Scientist: The target is a DUF7344 domain-containing protein from Haloprofundus, possibly just one domain of it, and the binder is a nanobody. Where do they meet?

Target: MIDRLYSVLANEDRRAVLDYFDGTPGETASLEDLADYLVDRRDGEDARSHERTLVRLHHVDLPKLAAAGIIDYDARTHTISYRGHPRVEKIEEL

Starting nanobody: EVQLVESGGGLVQAGGSLRLSCVASGITIENLMMAWYRQPPGNERDWVATILRSYTEYADSVKGRFTVSRDNAKNTLYLQMNSLEPEDTATYYCWDFKSNIWGQGTLVTVSS

Folding the sequences together gives this model.
């Protein structure tokens, strides 16, 4: 479990999702809002950056975060709820 | 009413190819995020491939063998499947992100 959490949070975009919520459990966001936030954080020089971010969030990154218990993702409504995870704070220092 | 209808499934020998089609009605698919999923017998649906505008992304298990595309004039999404393996046996579903609507599926059986 610990190794999985480290692996999931090694990715820069998945860490940025956590930064969006600023560690506030229960906060929600739409997929579109998260995608905009991630694109704004990066030097988004590629016109396809928003498309890539949306596709990867929906199919790869949000499912991995949900499987690790960090968020709840409702794929029907495209709504993310931050659950918080006690061990996430320990990983922030990596 | 949005409807997605998959077709093109069938029985094929390992190493073979098939092209699946998904015809959309009630929605114009140009520029939309659409995907293919598959459900192996007795298992959950697994993501296969997604297209959004010109961007495509694939699950690791199909990368290099499958190609997703669409024909906007026919309002149709395609999945070209090459080098098929028995593990690709599944019911394949078309999905639209905006409507969260699924088609009824088309069965692909890959024999060894």

Colleague: Mainly along a helical stretch of the target, with nonpolar Leu54 and Val55, charged Glu51, Arg52 and Arg56, then His58 and His59. Its His78 lies on a nearby strand. Numbering is sequential along each chain, not by an antibody scheme. Structures and outcomes alike are computed here, not measured in an assay.

Scientist: Each design is compared with the reference, the best so far, initially the starting nanobody. What is your verdict on R53Y with E57I?

Colleague: Very unfavourable; predicted binding falls sharply. The binder's Arg53 and Glu57, in CDR2, form salt bridges with target Glu51 and Arg56. Neither replacement is charged, which may explain it, though no reliable complex emerges.

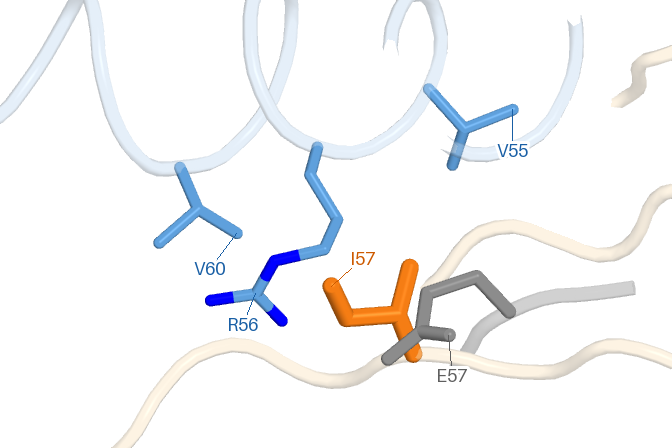
E57I beside target Val55, Arg56 and Val60, with the old side chain gray, the new one orange and target residues blue. In every panel, a dashed line is a polar contact in that particular model; the description keeps to bonds found in a majority of the models.

Scientist: True or false: T50S, Y55H, E57Q and F97K together change binding very little.

Colleague: False; predicted binding deteriorates, and the pose is uncertain. The binder's Thr50, Tyr55 and Phe97 all pack against the target, so smaller or more polar replacements plausibly cover it less well. Glutamine also lacks the charge that pairs with target Arg56.

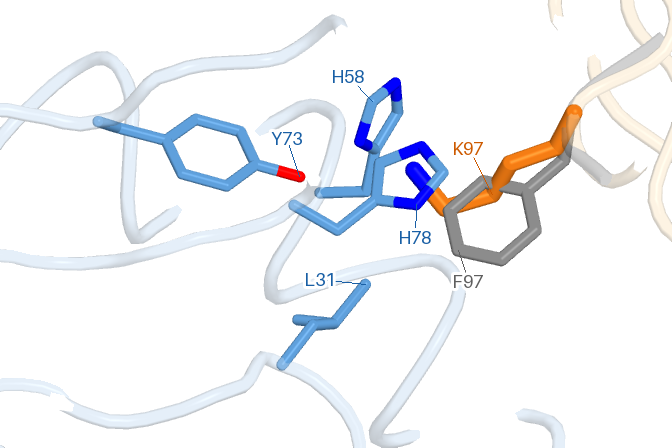
F97K on the reference's pose, near target Leu31, His58 and His78.

Scientist: Would a design with R53N, Y58A and F97A lose grip?

Colleague: No, its predicted grip stays about the same, so the reference stands. The binder's Asn53 hydrogen-bonds to target Glu51 in place of the salt bridge. In CDR3, Ala97 only grazes target His78, giving up phenylalanine's packing there and on Leu31 and His58. Binder position 58 makes no lasting contact either way, while Glu57 leaves target Val55. Those contacts seem dispensable in this combination.

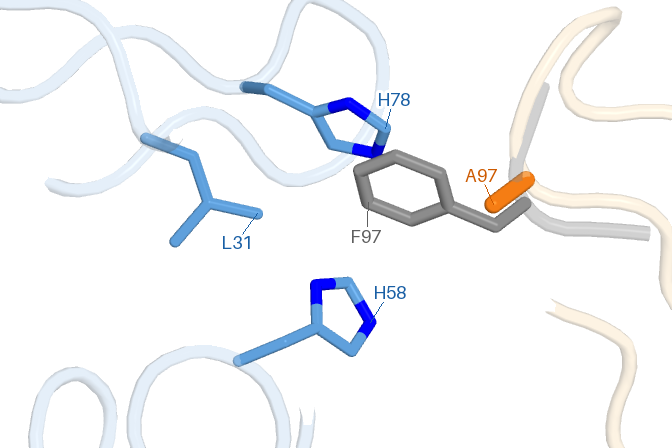
F97A near target Leu31, His58 and His78.

Scientist: Judge M33L, R53T and Y55E: does binding drop?

Colleague: Yes, it is predicted to drop steeply, with no dependable pose. The binder's Met33, in CDR1, rests on target Val55 and His58, and its Tyr55 lies across target Glu51, Arg52 and Val55. Replacing that ring with an acid may sacrifice packing and repel Glu51, while threonine removes a salt bridge to it.

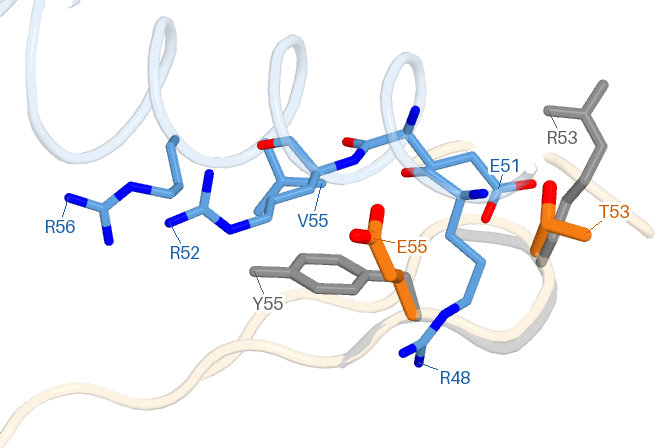
Y55E and R53T on the reference's pose, near target Glu51, Arg52 and Val55.

Scientist: Would L52S, E57M and N100D beat the reference?

Colleague: Probably not; the design falls far short in prediction and finds no convincing placement. The binder's Leu52 covers target Glu51, Leu54 and Val55, a job serine seems too small and polar for. Methionine cannot form the bridge to target Arg56. The binder's Asn100 only brushes target Arg76, so its part is unclear.

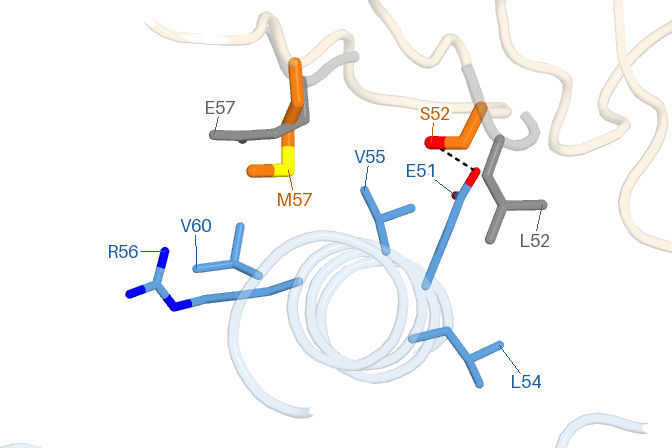
L52S and E57M near target Glu51, Leu54, Val55 and Arg56.

Scientist: If we introduce T50M, S54D and Y55L, should we expect improvement?

Colleague: No, expect a decline, with the pose unresolved. The binder's Thr50 hydrogen-bonds to target His59 through a hydroxyl that methionine lacks, and leucine offers less surface than Tyr55. Its Ser54 skims target Arg48 and Glu51, so aspartate there could meet attraction or repulsion.

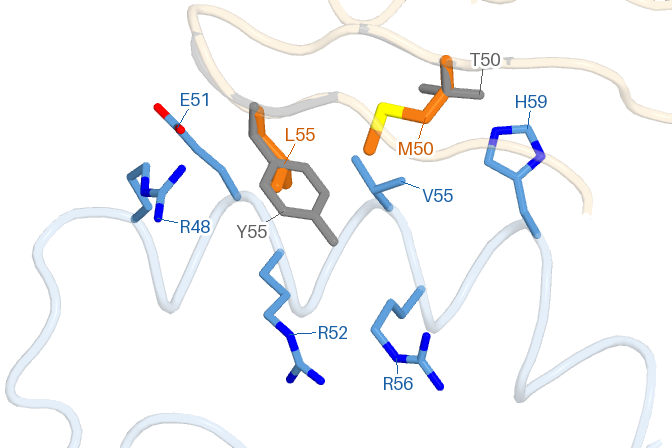
Y55L and T50M on the reference's pose, near target Arg52, Val55 and His59.

Scientist: What verdict would you give M33T, T50Q and N100Q?

Colleague: Strongly unfavourable; predicted binding goes down and no trustworthy complex forms. The binder's Met33 and Thr50 both sit on target Val55. Threonine may be too short to replace methionine, and glutamine too long to keep the bond to target His59. The third substitution alters only a marginal contact.

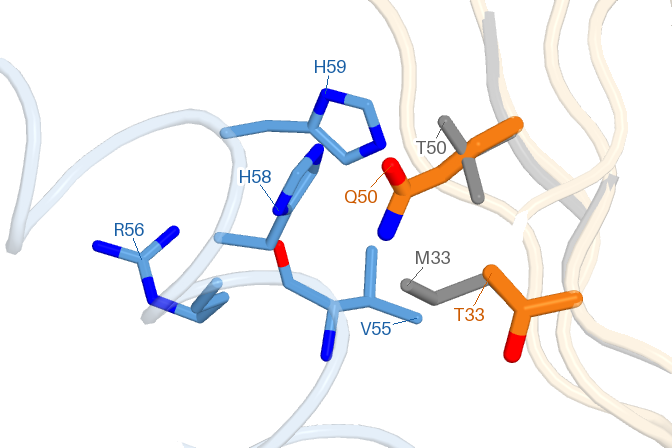
T50Q and M33T on the reference's pose, near target Val55, His58 and His59.

Scientist: True or false: L32N, R53N, W95L and S99E change binding very little.

Colleague: False; predicted binding improves, and this becomes the reference. The binder's Asn53 again hydrogen-bonds to target Glu51. Leu95 only grazes target His58, where tryptophan packs, while the backbone of binder Phe97 gains a hydrogen bond to target His78. Binder positions 32 and 99 make no stable contact before or after. Less bulk may let CDR3 settle closer, but no substitution can take sole credit.

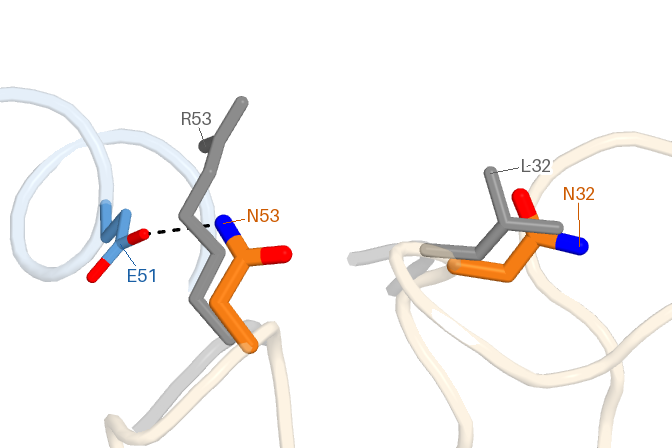
R53N and L32N, with target Glu51.

Scientist: Would T50Y with N100R loosen the grip?

Colleague: Yes, the predicted grip loosens greatly, leaving no clear pose. Tyrosine probably crowds the space binder Thr50 fills against target Val55 and His59. The binder's Asn100 now packs against target Ala75 and Arg76, so arginine there could bring like charges together.

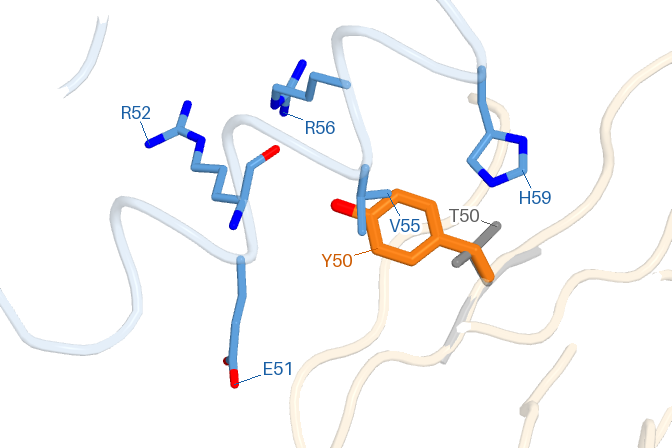
T50Y on the reference's pose, near target Val55 and His59.

Scientist: Judge N53Y, E57K, K98L and N100S: does binding drop?

Colleague: Yes, heavily in prediction, and the placement is unreliable. Lysine reverses the charge facing target Arg56, an obvious suspect. The design also replaces the binder's hydrogen-bonding Asn53, shortens Asn100 and removes Lys98, which lightly touches target His78.

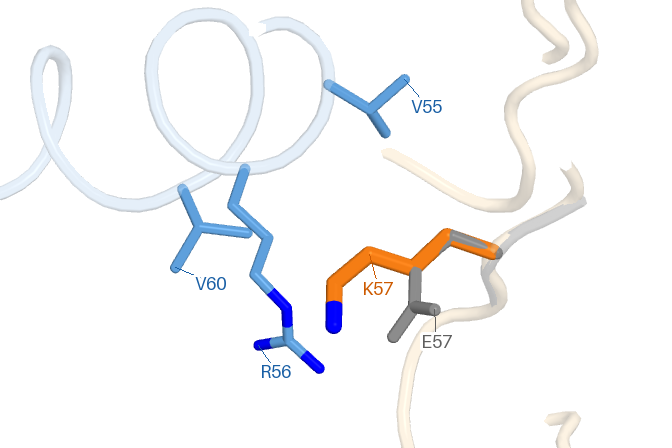
E57K on the reference's pose, near target Val55, Arg56 and Val60.

Scientist: Assuming A35G with N100D is built, would it beat the reference?

Colleague: Probably not; it is predicted to fall far short, without a credible pose. The binder's Ala35 only skims target His59, and aspartate might seem a good partner for target Arg76. The contacts don't explain this result, though glycine could loosen the nanobody's fold.

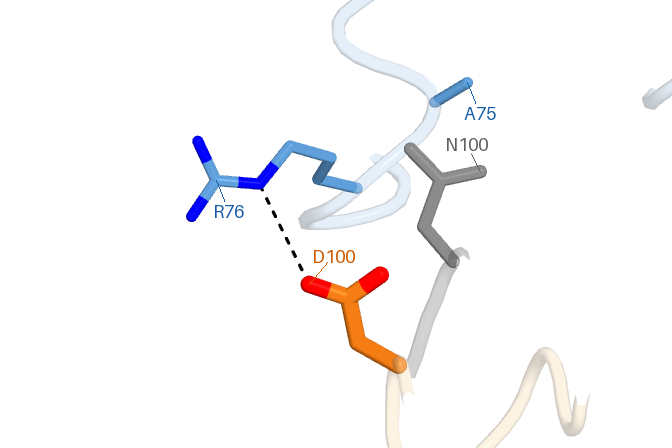
N100D beside target Ala75 and Arg76.

Scientist: Should we expect N53R, F97L and N100D to improve the binder?

Colleague: No, expect a decline. The binder's Arg53 restores the salt bridge to target Glu51, but Leu97 keeps only target His58, losing Leu31 and His78, backbone bond included. Asp100 leaves target Ala75 and hardly reaches Arg76. In the framework, Tyr37 loses its hydrogen bond to target His59, and Trp47 its packing on target Val60. One bridge apparently cannot repay all that.

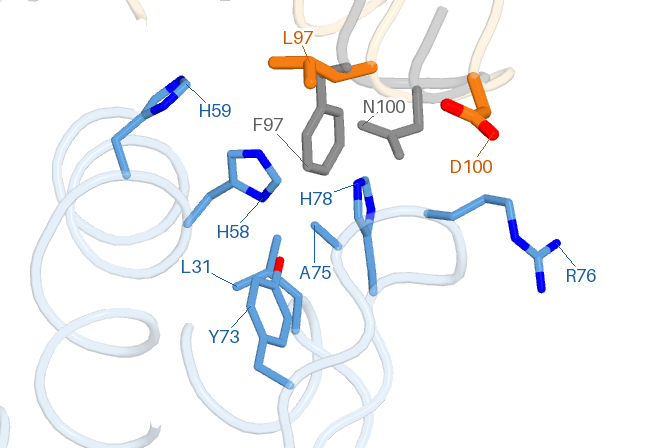
F97L and N100D near target His58, Ala75, Arg76 and His78.

Scientist: Your verdict on L52I, N53A and S54F?

Colleague: Very unfavourable; predicted binding plunges and the pose is undetermined. In the reference, binder Asn53 and Ser54 hydrogen-bond to target Glu51 and Arg48, which neither new side chain can do. Isoleucine's different branching may also disturb how Leu52 sits on target Glu51 and Val55.

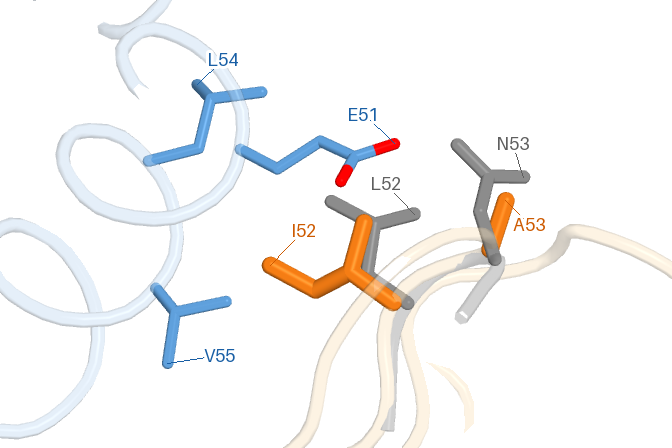
L52I and N53A on the reference's pose, near target Glu51, Leu54 and Val55.

Scientist: True or false: M34I with Y58A changes binding very little.

Colleague: False; predicted binding improves, and both carry into the new reference. Neither binder position holds a steady contact before or after, and binder Glu57 even loses its packing on target Val55. The contacts leave the gain unexplained; an indirect effect on loop shape is possible.

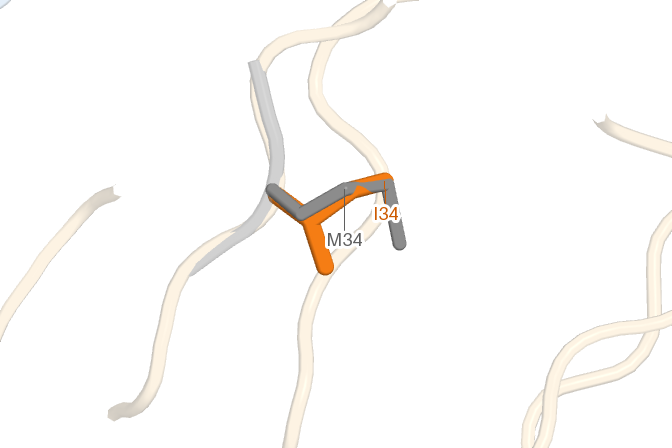
M34I, with no target residue close enough to draw.

Scientist: Would L95V, F97A and E99D cost the binder its grip?

Colleague: No, the predicted grip tightens, making this the reference. The binder's Ala97 gives up packing on target Leu31 and His78, yet keeps His58 and the backbone bond to His78. Val95 makes no lasting contact, Asp99 brushes target Arg76, and binder Met33 gains packing on target His58. Smaller CDR3 side chains may make room for that methionine.

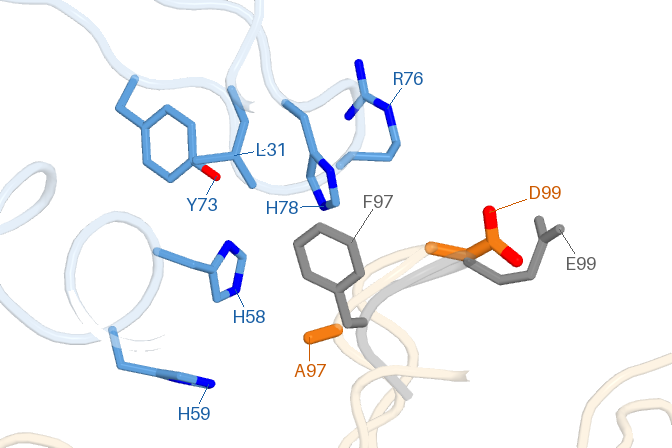
F97A and E99D near target Leu31, His58, Arg76 and His78.

Scientist: Judge M33F, L52I and K98R: does binding drop?

Colleague: Yes, a large drop is predicted, with no settled pose. The binder's Met33 now fits against target Leu54, Val55, His58 and His59, and its Leu52 shares Leu54 and Val55. A rigid ring and altered branching may spoil that fit despite staying nonpolar. K98R conserves the charge at a peripheral contact.

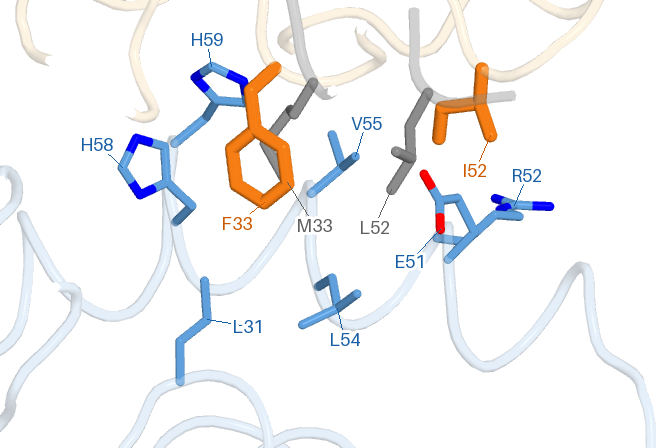
M33F and L52I near target Leu54, Val55, His58 and His59.

Scientist: Would N53R with A97F beat the reference?

Colleague: Probably not; it is predicted to fall short. The binder's Arg53 regains the bridge to target Glu51, and Phe97 adds packing on target His59 while keeping the backbone bond. But binder Met33 loses His59, and Asn100 loses target Ala75. The ring may be displacing its neighbours, though arginine's share cannot be separated.

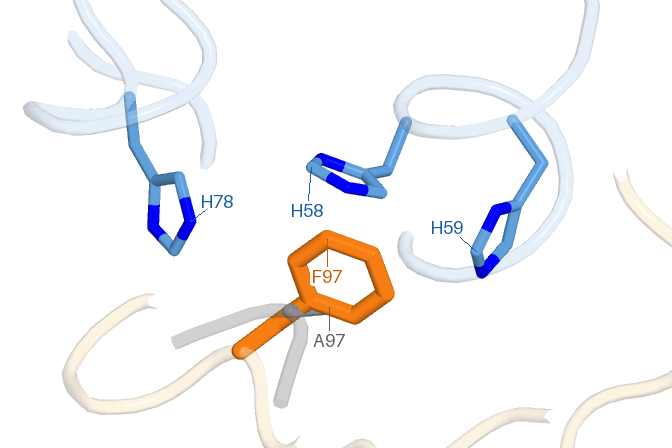
A97F near target His58, His59 and His78.

Scientist: If we introduce L52Y, N53R, V95W and A97F, should we expect improvement?

Colleague: No, expect a steep decline. The binder's Tyr52 keeps leucine's partners and Arg53 bridges to target Glu51. Trp95 packs on target His58 and His59, and Phe97 on target Leu31, His58 and His78. Yet binder Met33 loses His58 and His59, and Asn100 loses target Ala75. The added bulk seems to replace better-fitting contacts.

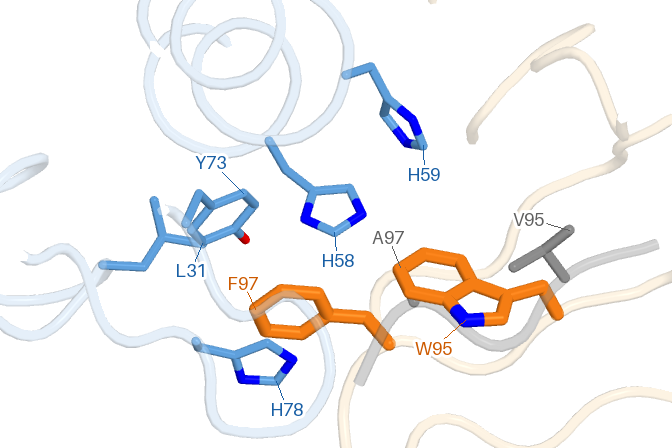
A97F and V95W near target Leu31, His58, His59 and His78.

Scientist: Which design comes out best overall?

Colleague: The one carrying L32N, M34I, R53N, Y58A, W95V, F97A and S99D relative to the start. Its predicted binding is far better, although confidence in the modelled interface is moderate.

Final nanobody: EVQLVESGGGLVQAGGSLRLSCVASGITIENNMIAWYRQPPGNERDWVATILNSYTEAADSVKGRFTVSRDNAKNTLYLQMNSLEPEDTATYYCVDAKDNIWGQGTLVTVSS

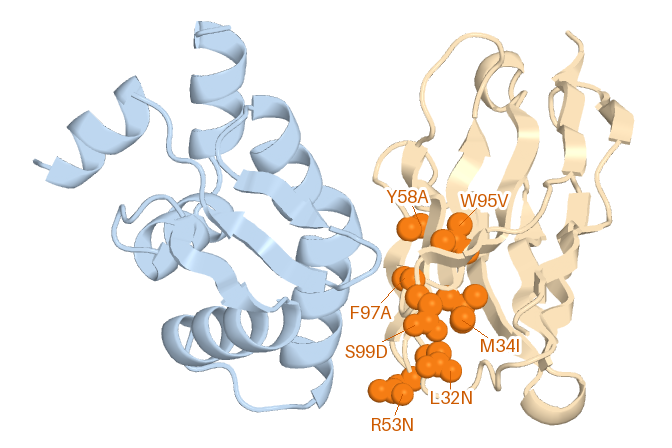
The final complex, with the target pale blue, the binder pale orange and side chains that differ from the start as orange spheres.

Scientist: So what does this target want from a binder?

Colleague: The predictions favour close packing around target Val55, His58 and His59. The binder supplies flexible Met33, nonpolar Leu52, aromatic Trp47 and Tyr55, and the hydroxyls of Tyr37 and Thr50 for hydrogen bonds to His59. Around that core, they favour neutral Asn53 facing target Glu51, acidic Glu57 facing target Arg56, and Asn100 against target Ala75 and Arg76. In CDR3, small side chains at 95 and 97 do best, with the backbone at 97 bonding to target His78.

They argue against restoring large rings there together with Arg53, removing the charge at binder position 57, or replacing Met33, Thr50, Leu52, Tyr55 or Asn100. Since the substitutions all come in groups, each single-position preference remains an inference.